# Fitting a minibinder to a Halobacteriales transcription factor

The surface this minibinder covers is mostly helical: a leucine-rich patch at one end, a proline in the middle, and a polar, charged helix beyond. It belongs to a transcription initiation factor IIB family protein from Halobacteriales.

Target: MRNAYSVLNRELGLPVPPQQPVAFVPKLASEVDTSAETRHEASQIAERAAETGRSSGRNPAGVAAACLEIAATDTEDEITQEELAAAADVCSATVRSNRDTLKKQLRR

Starting binder: MLKEIIRILKESGNRELQQAALDFFYYRYNMGSDEDAIEFLLYRARREGKLEDAIRVLELVFSQ

This is the structural model for those sequences.
Amino acid sequence: MRNAYSVLNRELGLPVPPQQPVAFVPKLASEVDTSAETRHEASQIAERAAETGRSSGRNPAGVAAACLEIAATDTEDEITQEELAAAADVCSATVRSNRDTLKKQLRR
Amino acid sequence: MLKEIIRILKESGNRELQQAALDFFYYRYNMGSDEDAIEFLLYRARREGKLEDAIRVLELVFSQ
């Protein structure tokens, strides 16, 4: 492995905690080519979901995909649920389920 | 140089700075551009109140 992240991670020896949904937002946003505004909003949604415990026990990549879908709708980015599901390696139904759950949380 | 950056980070004993550096290189690897990674690192750091660590990482990486 030759990328700088892998080298740094190995050499620093920091604990590697379970990945949270927010950690997947940069990767997925880049793969589906979202705007910085969408990426930022999705990160906020993912953090809020983690703070309330709503992402616990769910596939974090699928939760991140749902965050990006919600954010993309708000910022009017042209991104399909199917693209997000493919990037997150989950089915579209998973993204849709997480999106609906997250939308209920955000209305509070 | 990456080896020098690693040395400085280890010698600092500063876990938050080390984590900020890992975050930057994670973003850089996944986003494919320095500009996007810098922007996202600063965005996250501002929200978390860790902007000083993020700026130090960028100084380390880009001021060599």

The binder's first two helices cover target L8 and L12, while its third lies along target R39, H40 and E47. Below, residues not marked as the target's are the binder's. Each step makes replacements in the reference, the best design so far. Every structure and binding effect here is computed, not measured.

## Step 1: L2P, F25L, E39F, R44Y

Problem: Do these replacements help or harm predicted binding?

Solution: They harm it, and the pose becomes uncertain. L2 and F25 normally pack on the target's first helix, while E39 and R44 form salt bridges with target R39 and E47. Any of the four changes could be responsible.

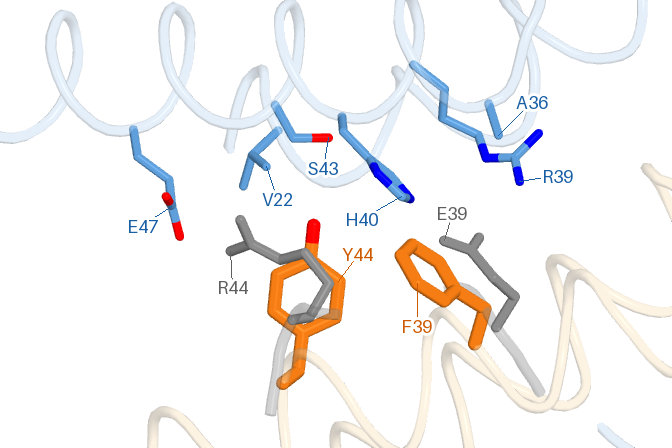
R44Y and E39F overlaid on the reference pose near target E47 and R39, with old side chains gray, new ones orange and target residues blue. These views use one predicted model apiece and draw its polar contacts as dashes; the description keeps to bonds found in a majority of the models.

## Step 2: Y29E

Problem: Does Y29E tighten or loosen the modelled complex?

Solution: It tightens it greatly and joins the reference. Tyrosine in helix 2 only packs against target N3; glutamate also hydrogen-bonds to it, plausibly because a carboxylate suits that polar residue. Elsewhere, G32 takes over N30's backbone hydrogen bond to target S30, and D36 settles against target R39.

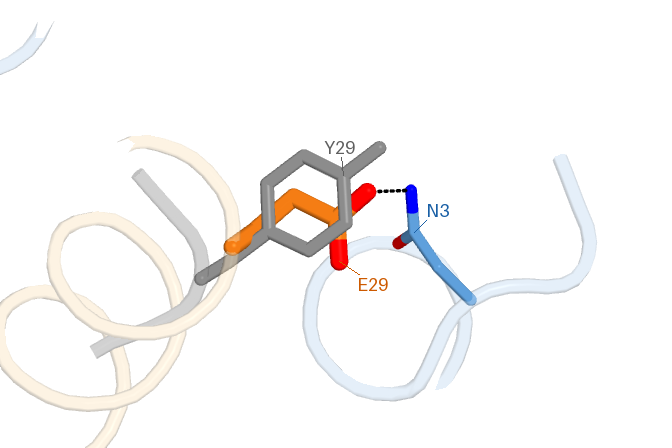
Y29E beside target N3.

## Step 3: E29Y, R44M

Problem: Is the binder improved by this pair?

Solution: It appears not; predicted binding worsens sharply, with no reliable pose. The pair removes the carboxylate bonded to target N3 and the charge paired with target E47. Step 2 makes the reversal at 29 the likelier cause.

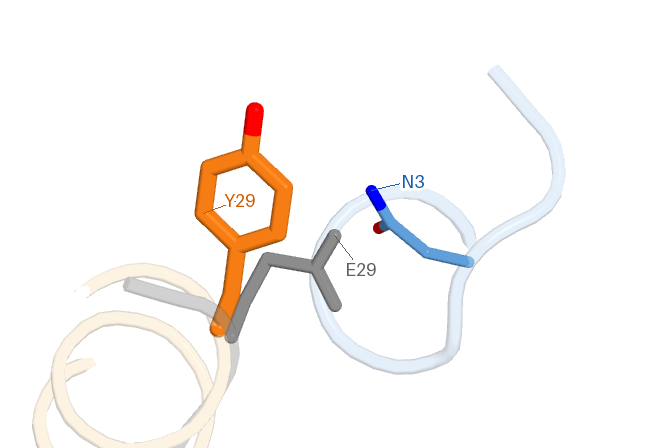
E29Y overlaid on the reference pose beside target N3.

## Step 4: L22S, Y27E, N30A, E39Q

Problem: If the reference acquires these replacements, which way does binding move?

Solution: Far downward, the model predicts, and placement is uncertain. L22 in helix 2 normally nestles among target Y5, L8, N9, L12 and L14. Small, polar serine probably suits this oily patch poorly, though the other replacements may contribute.

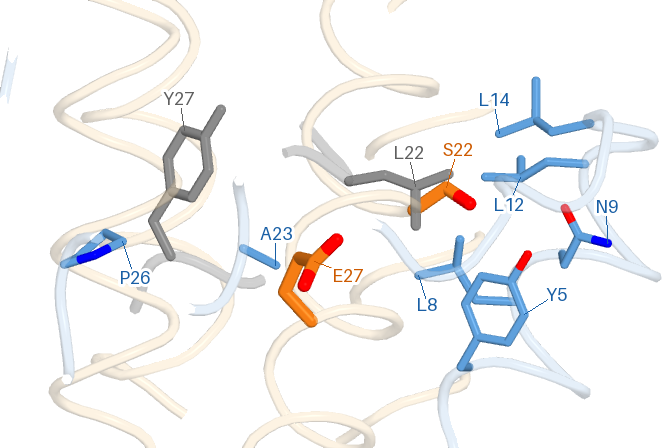
L22S and Y27E near target L8, L12 and P26.

## Step 5: N14D, E39D, R44M, R46E

Problem: Does this set help or harm?

Solution: It helps predicted binding, and all four enter the reference. D39 keeps the salt bridge to target R39 and hydrogen bond to target H40. M44 gives up a salt bridge and merely grazes target E47, while positions 14 and 46 make no lasting contact. The contacts do not explain the gain.

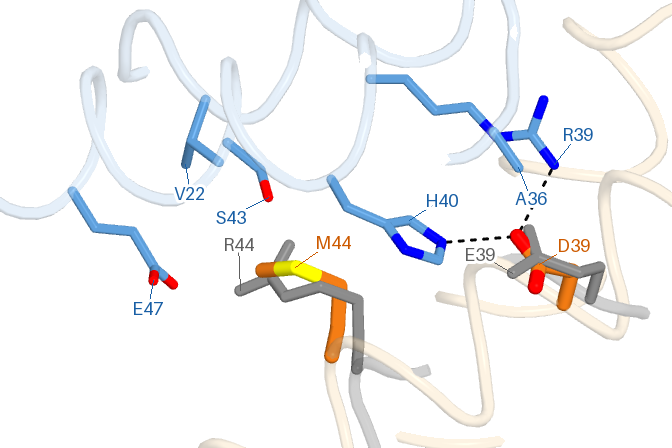
E39D and R44M near target R39, H40 and E47.

## Step 6: D36E

Problem: Is the modelled complex tighter or looser with D36E?

Solution: Neither, so D36 stays. The longer acid in helix 3 keeps its salt bridge to target R39 and hydrogen-bonds to target S30, but approaches target D33. Attraction and repulsion may cancel.

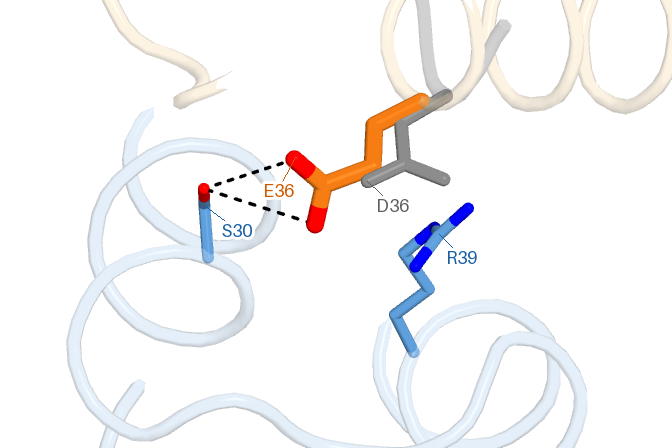
D36E with target S30 and R39.

## Step 7: A21P, F40H

Problem: Does this pair improve the binder?

Solution: Apparently not; predicted binding is much weaker. F40 rests on target P26, R39 and S43; histidine loses the last contact despite hydrogen-bonding to the arginine. Position 21 still just brushes target L8, but proline may distort helix 2.

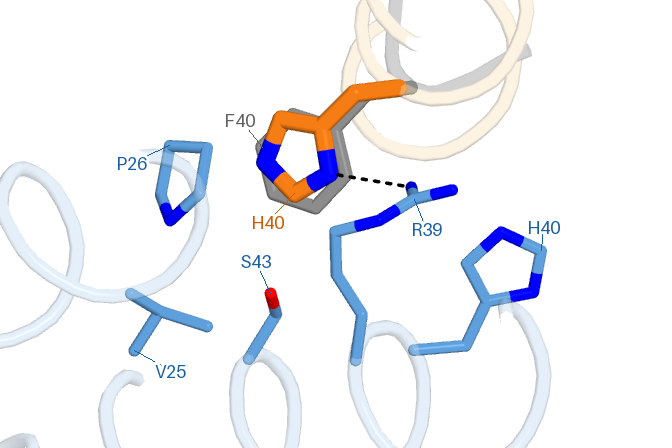
F40H among target P26, R39 and S43.

## Step 8: L22W, F25M, E29Q, N30F

Problem: Where would these replacements move binding?

Solution: Steeply downward in the prediction, leaving no dependable pose. Tryptophan may crowd L22's site between target Y5 and L14. However, the set also removes F25's ring and the charge facing target N3, so the cause is unresolved.

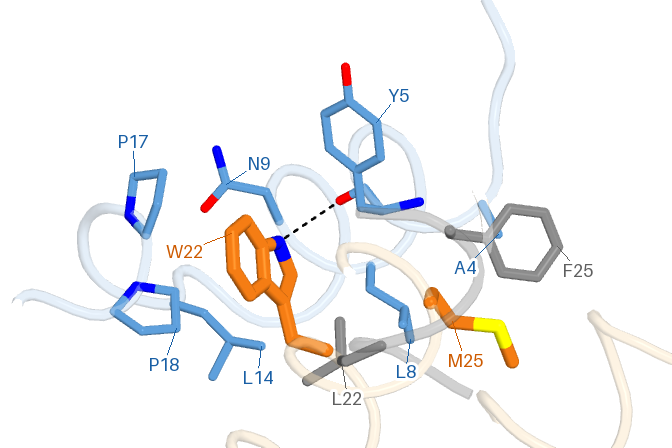
L22W and F25M near target Y5, L8 and L14.

## Step 9: D36V

Problem: Does D36V help or harm predicted binding?

Solution: It harms it severely. Aspartate packs against target R39 and pairs with its charge, whereas valine hardly reaches it. This single replacement suggests that an acid belongs beside that arginine.

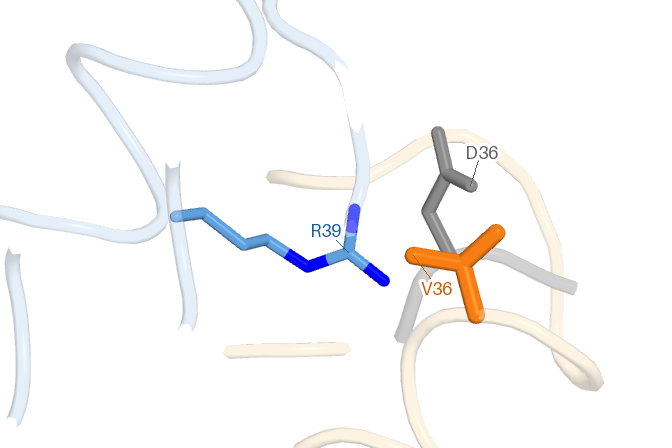
D36V beside target R39.

## Step 10: I6M, R47K

Problem: Does this pair tighten or loosen the modelled complex?

Solution: It loosens it. M6 still lies against target L8 and E11, and K47 retains the salt bridge to target E47. With their partners unchanged, the contacts offer no clear explanation.

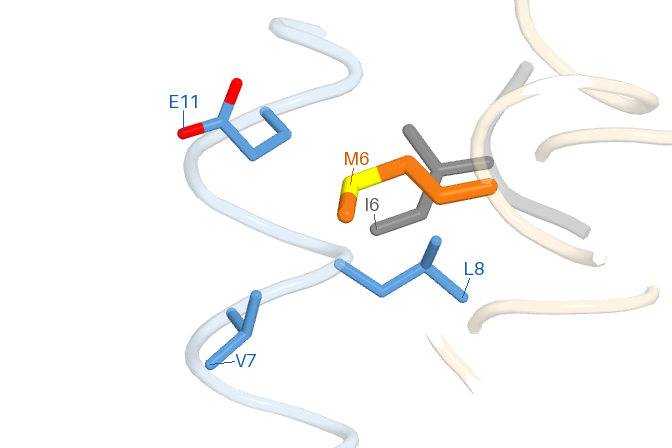
I6M near target V7, L8 and E11.

## Step 11: L2V, Y26V, Y27V, R47A

Problem: Is the binder better with these four?

Solution: It seems not; computed binding falls sharply and the pose is unsettled. All four shrink side chains that touch the target, including the rings on target Y5 and P26 and the arginine paired with target E47. Reduced coverage is a plausible cause.

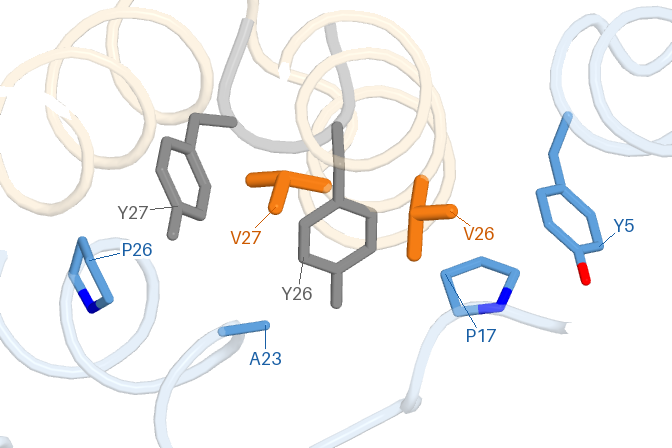
Y26V and Y27V near target Y5, A23 and P26.

## Step 12: Y27R, E29D

Problem: Which direction would binding take with this pair?

Solution: A large drop is predicted, without a trustworthy pose. Arginine replaces the ring lying on target P26, and aspartate may be too short to bond with target N3. Either could matter.

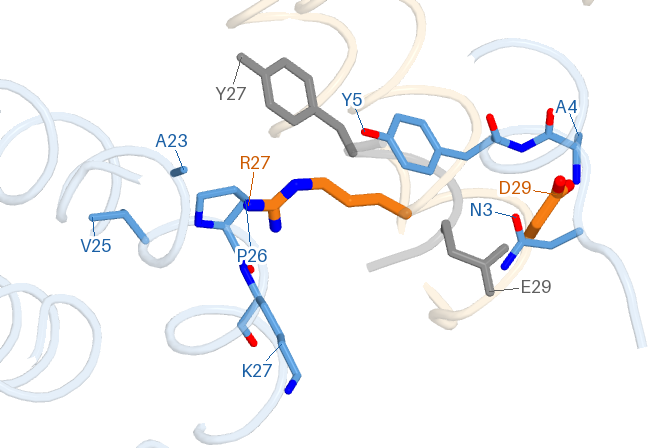
E29D and Y27R overlaid on the reference pose near target N3 and P26.

## Step 13: R15K, F25L, Y26F, E48D

Problem: Are these replacements helpful or harmful?

Solution: Very harmful to predicted binding. F26 still packs on target Y5 but, lacking a hydroxyl, loses the hydrogen bond to target A23's backbone. The other three keep their partners, while Y43 loses its bond to target H40's backbone. The missing bonds may contribute.

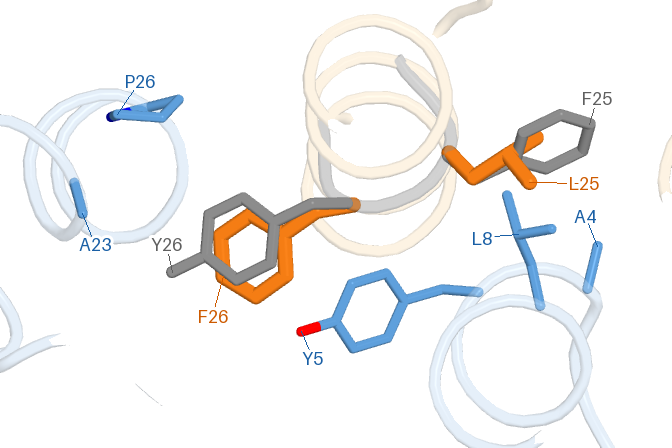
F25L and Y26F near target Y5, L8 and A23.

## Step 14: M31Q, D36Y

Problem: In the model, does the complex tighten or loosen?

Solution: It loosens greatly, and no clear pose emerges. Loop residue M31 normally packs on target P26 and R39, which polar glutamine may do less well. Tyrosine removes the acid at 36, echoing step 9.

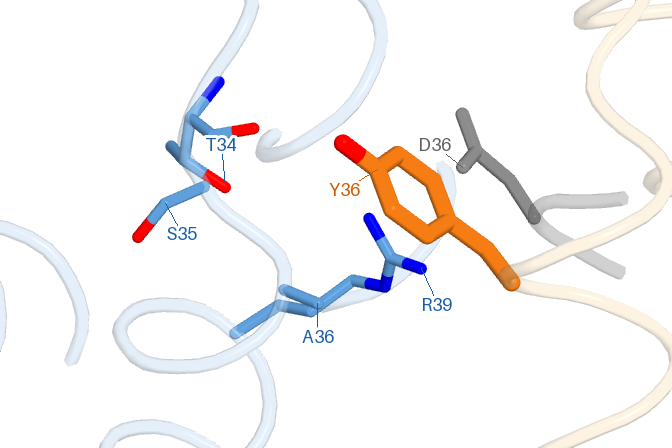
D36Y overlaid on the reference pose near target A36 and R39.

## Step 15: A21L, L22V, F25I, E48Q

Problem: Is this set an improvement?

Solution: It appears not; predicted binding worsens. L21 gains packing on target L8, and Q48 removes a like charge near target E47. But V22 loses target N9 and L12, and I25 loses target Y5, which may outweigh those gains.

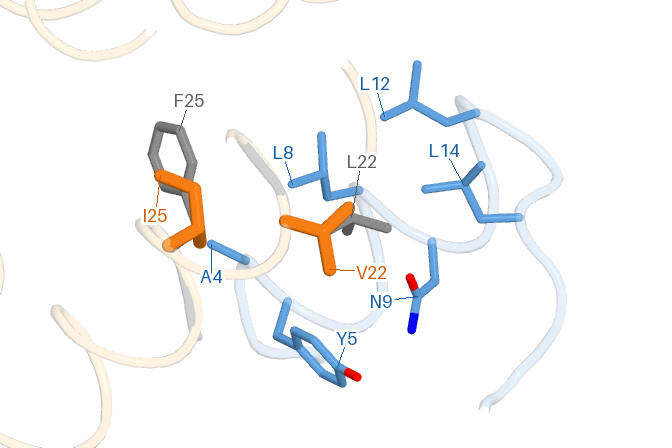
L22V and F25I near target Y5, N9 and L12.

## Step 16: D39E

Problem: If the reference takes D39E, where does binding go?

Solution: Probably nowhere; the prediction stays flat and D39 remains. Either acid engages target R39 and H40, so length seems unimportant here.

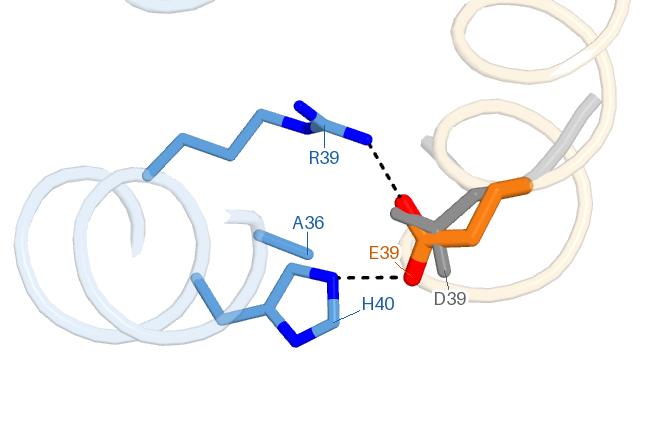
D39E with target R39 and H40.

## Step 17: D36E, L41F

Problem: Does this pair help or harm predicted binding?

Solution: It helps, and both are kept. E36 hydrogen-bonds to target S30 and still rests on target R39, though it loses the salt bridge and nears target D33. Position 41 makes no stable target contact, but neighbouring F40 gains target V25. Since D36E alone is neutral, F41 may act indirectly, perhaps by adjusting helix 3.

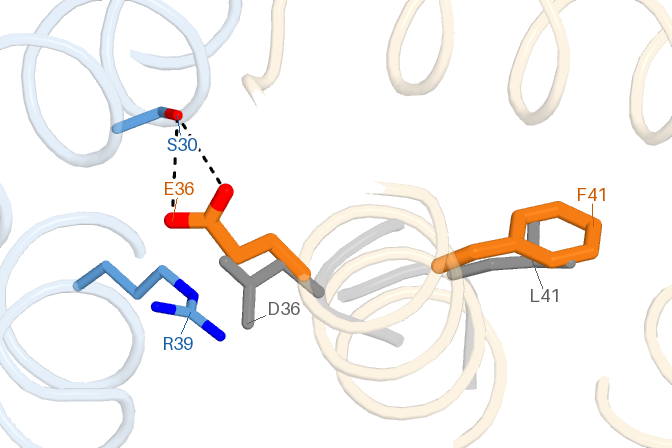
D36E and L41F with target S30 and R39.

## The resulting design

The best design carries N14D, Y29E, D36E, E39D, L41F, R44M and R46E. It is predicted to bind far better than the start, with a confidently modelled interface.

Final binder: MLKEIIRILKESGDRELQQAALDFFYYRENMGSDEEAIDFFLYMAEREGKLEDAIRVLELVFSQ

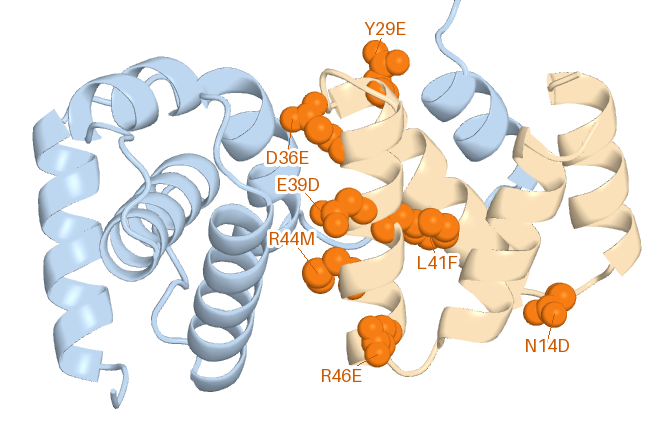
The final complex, with the target pale blue, the binder pale orange and changed side chains as orange spheres.

## What this target wants

The predictions most clearly favor glutamate at 29, facing target N3, and an acid at 36, beside target R39. Either acid serves at 39.

Evidence from combined replacements is less direct. It favors L22 and F25 on the leucine-rich patch, Y26 bonded to target A23, and Y27, M31 and F40 around target P26, with phenylalanine at 41 accompanying E36.

The predictions discourage tyrosine at 29 and valine at 36. More tentatively, they argue against proline within helix 2, resizing L22, and trading the interface's aromatic rings for small or charged side chains.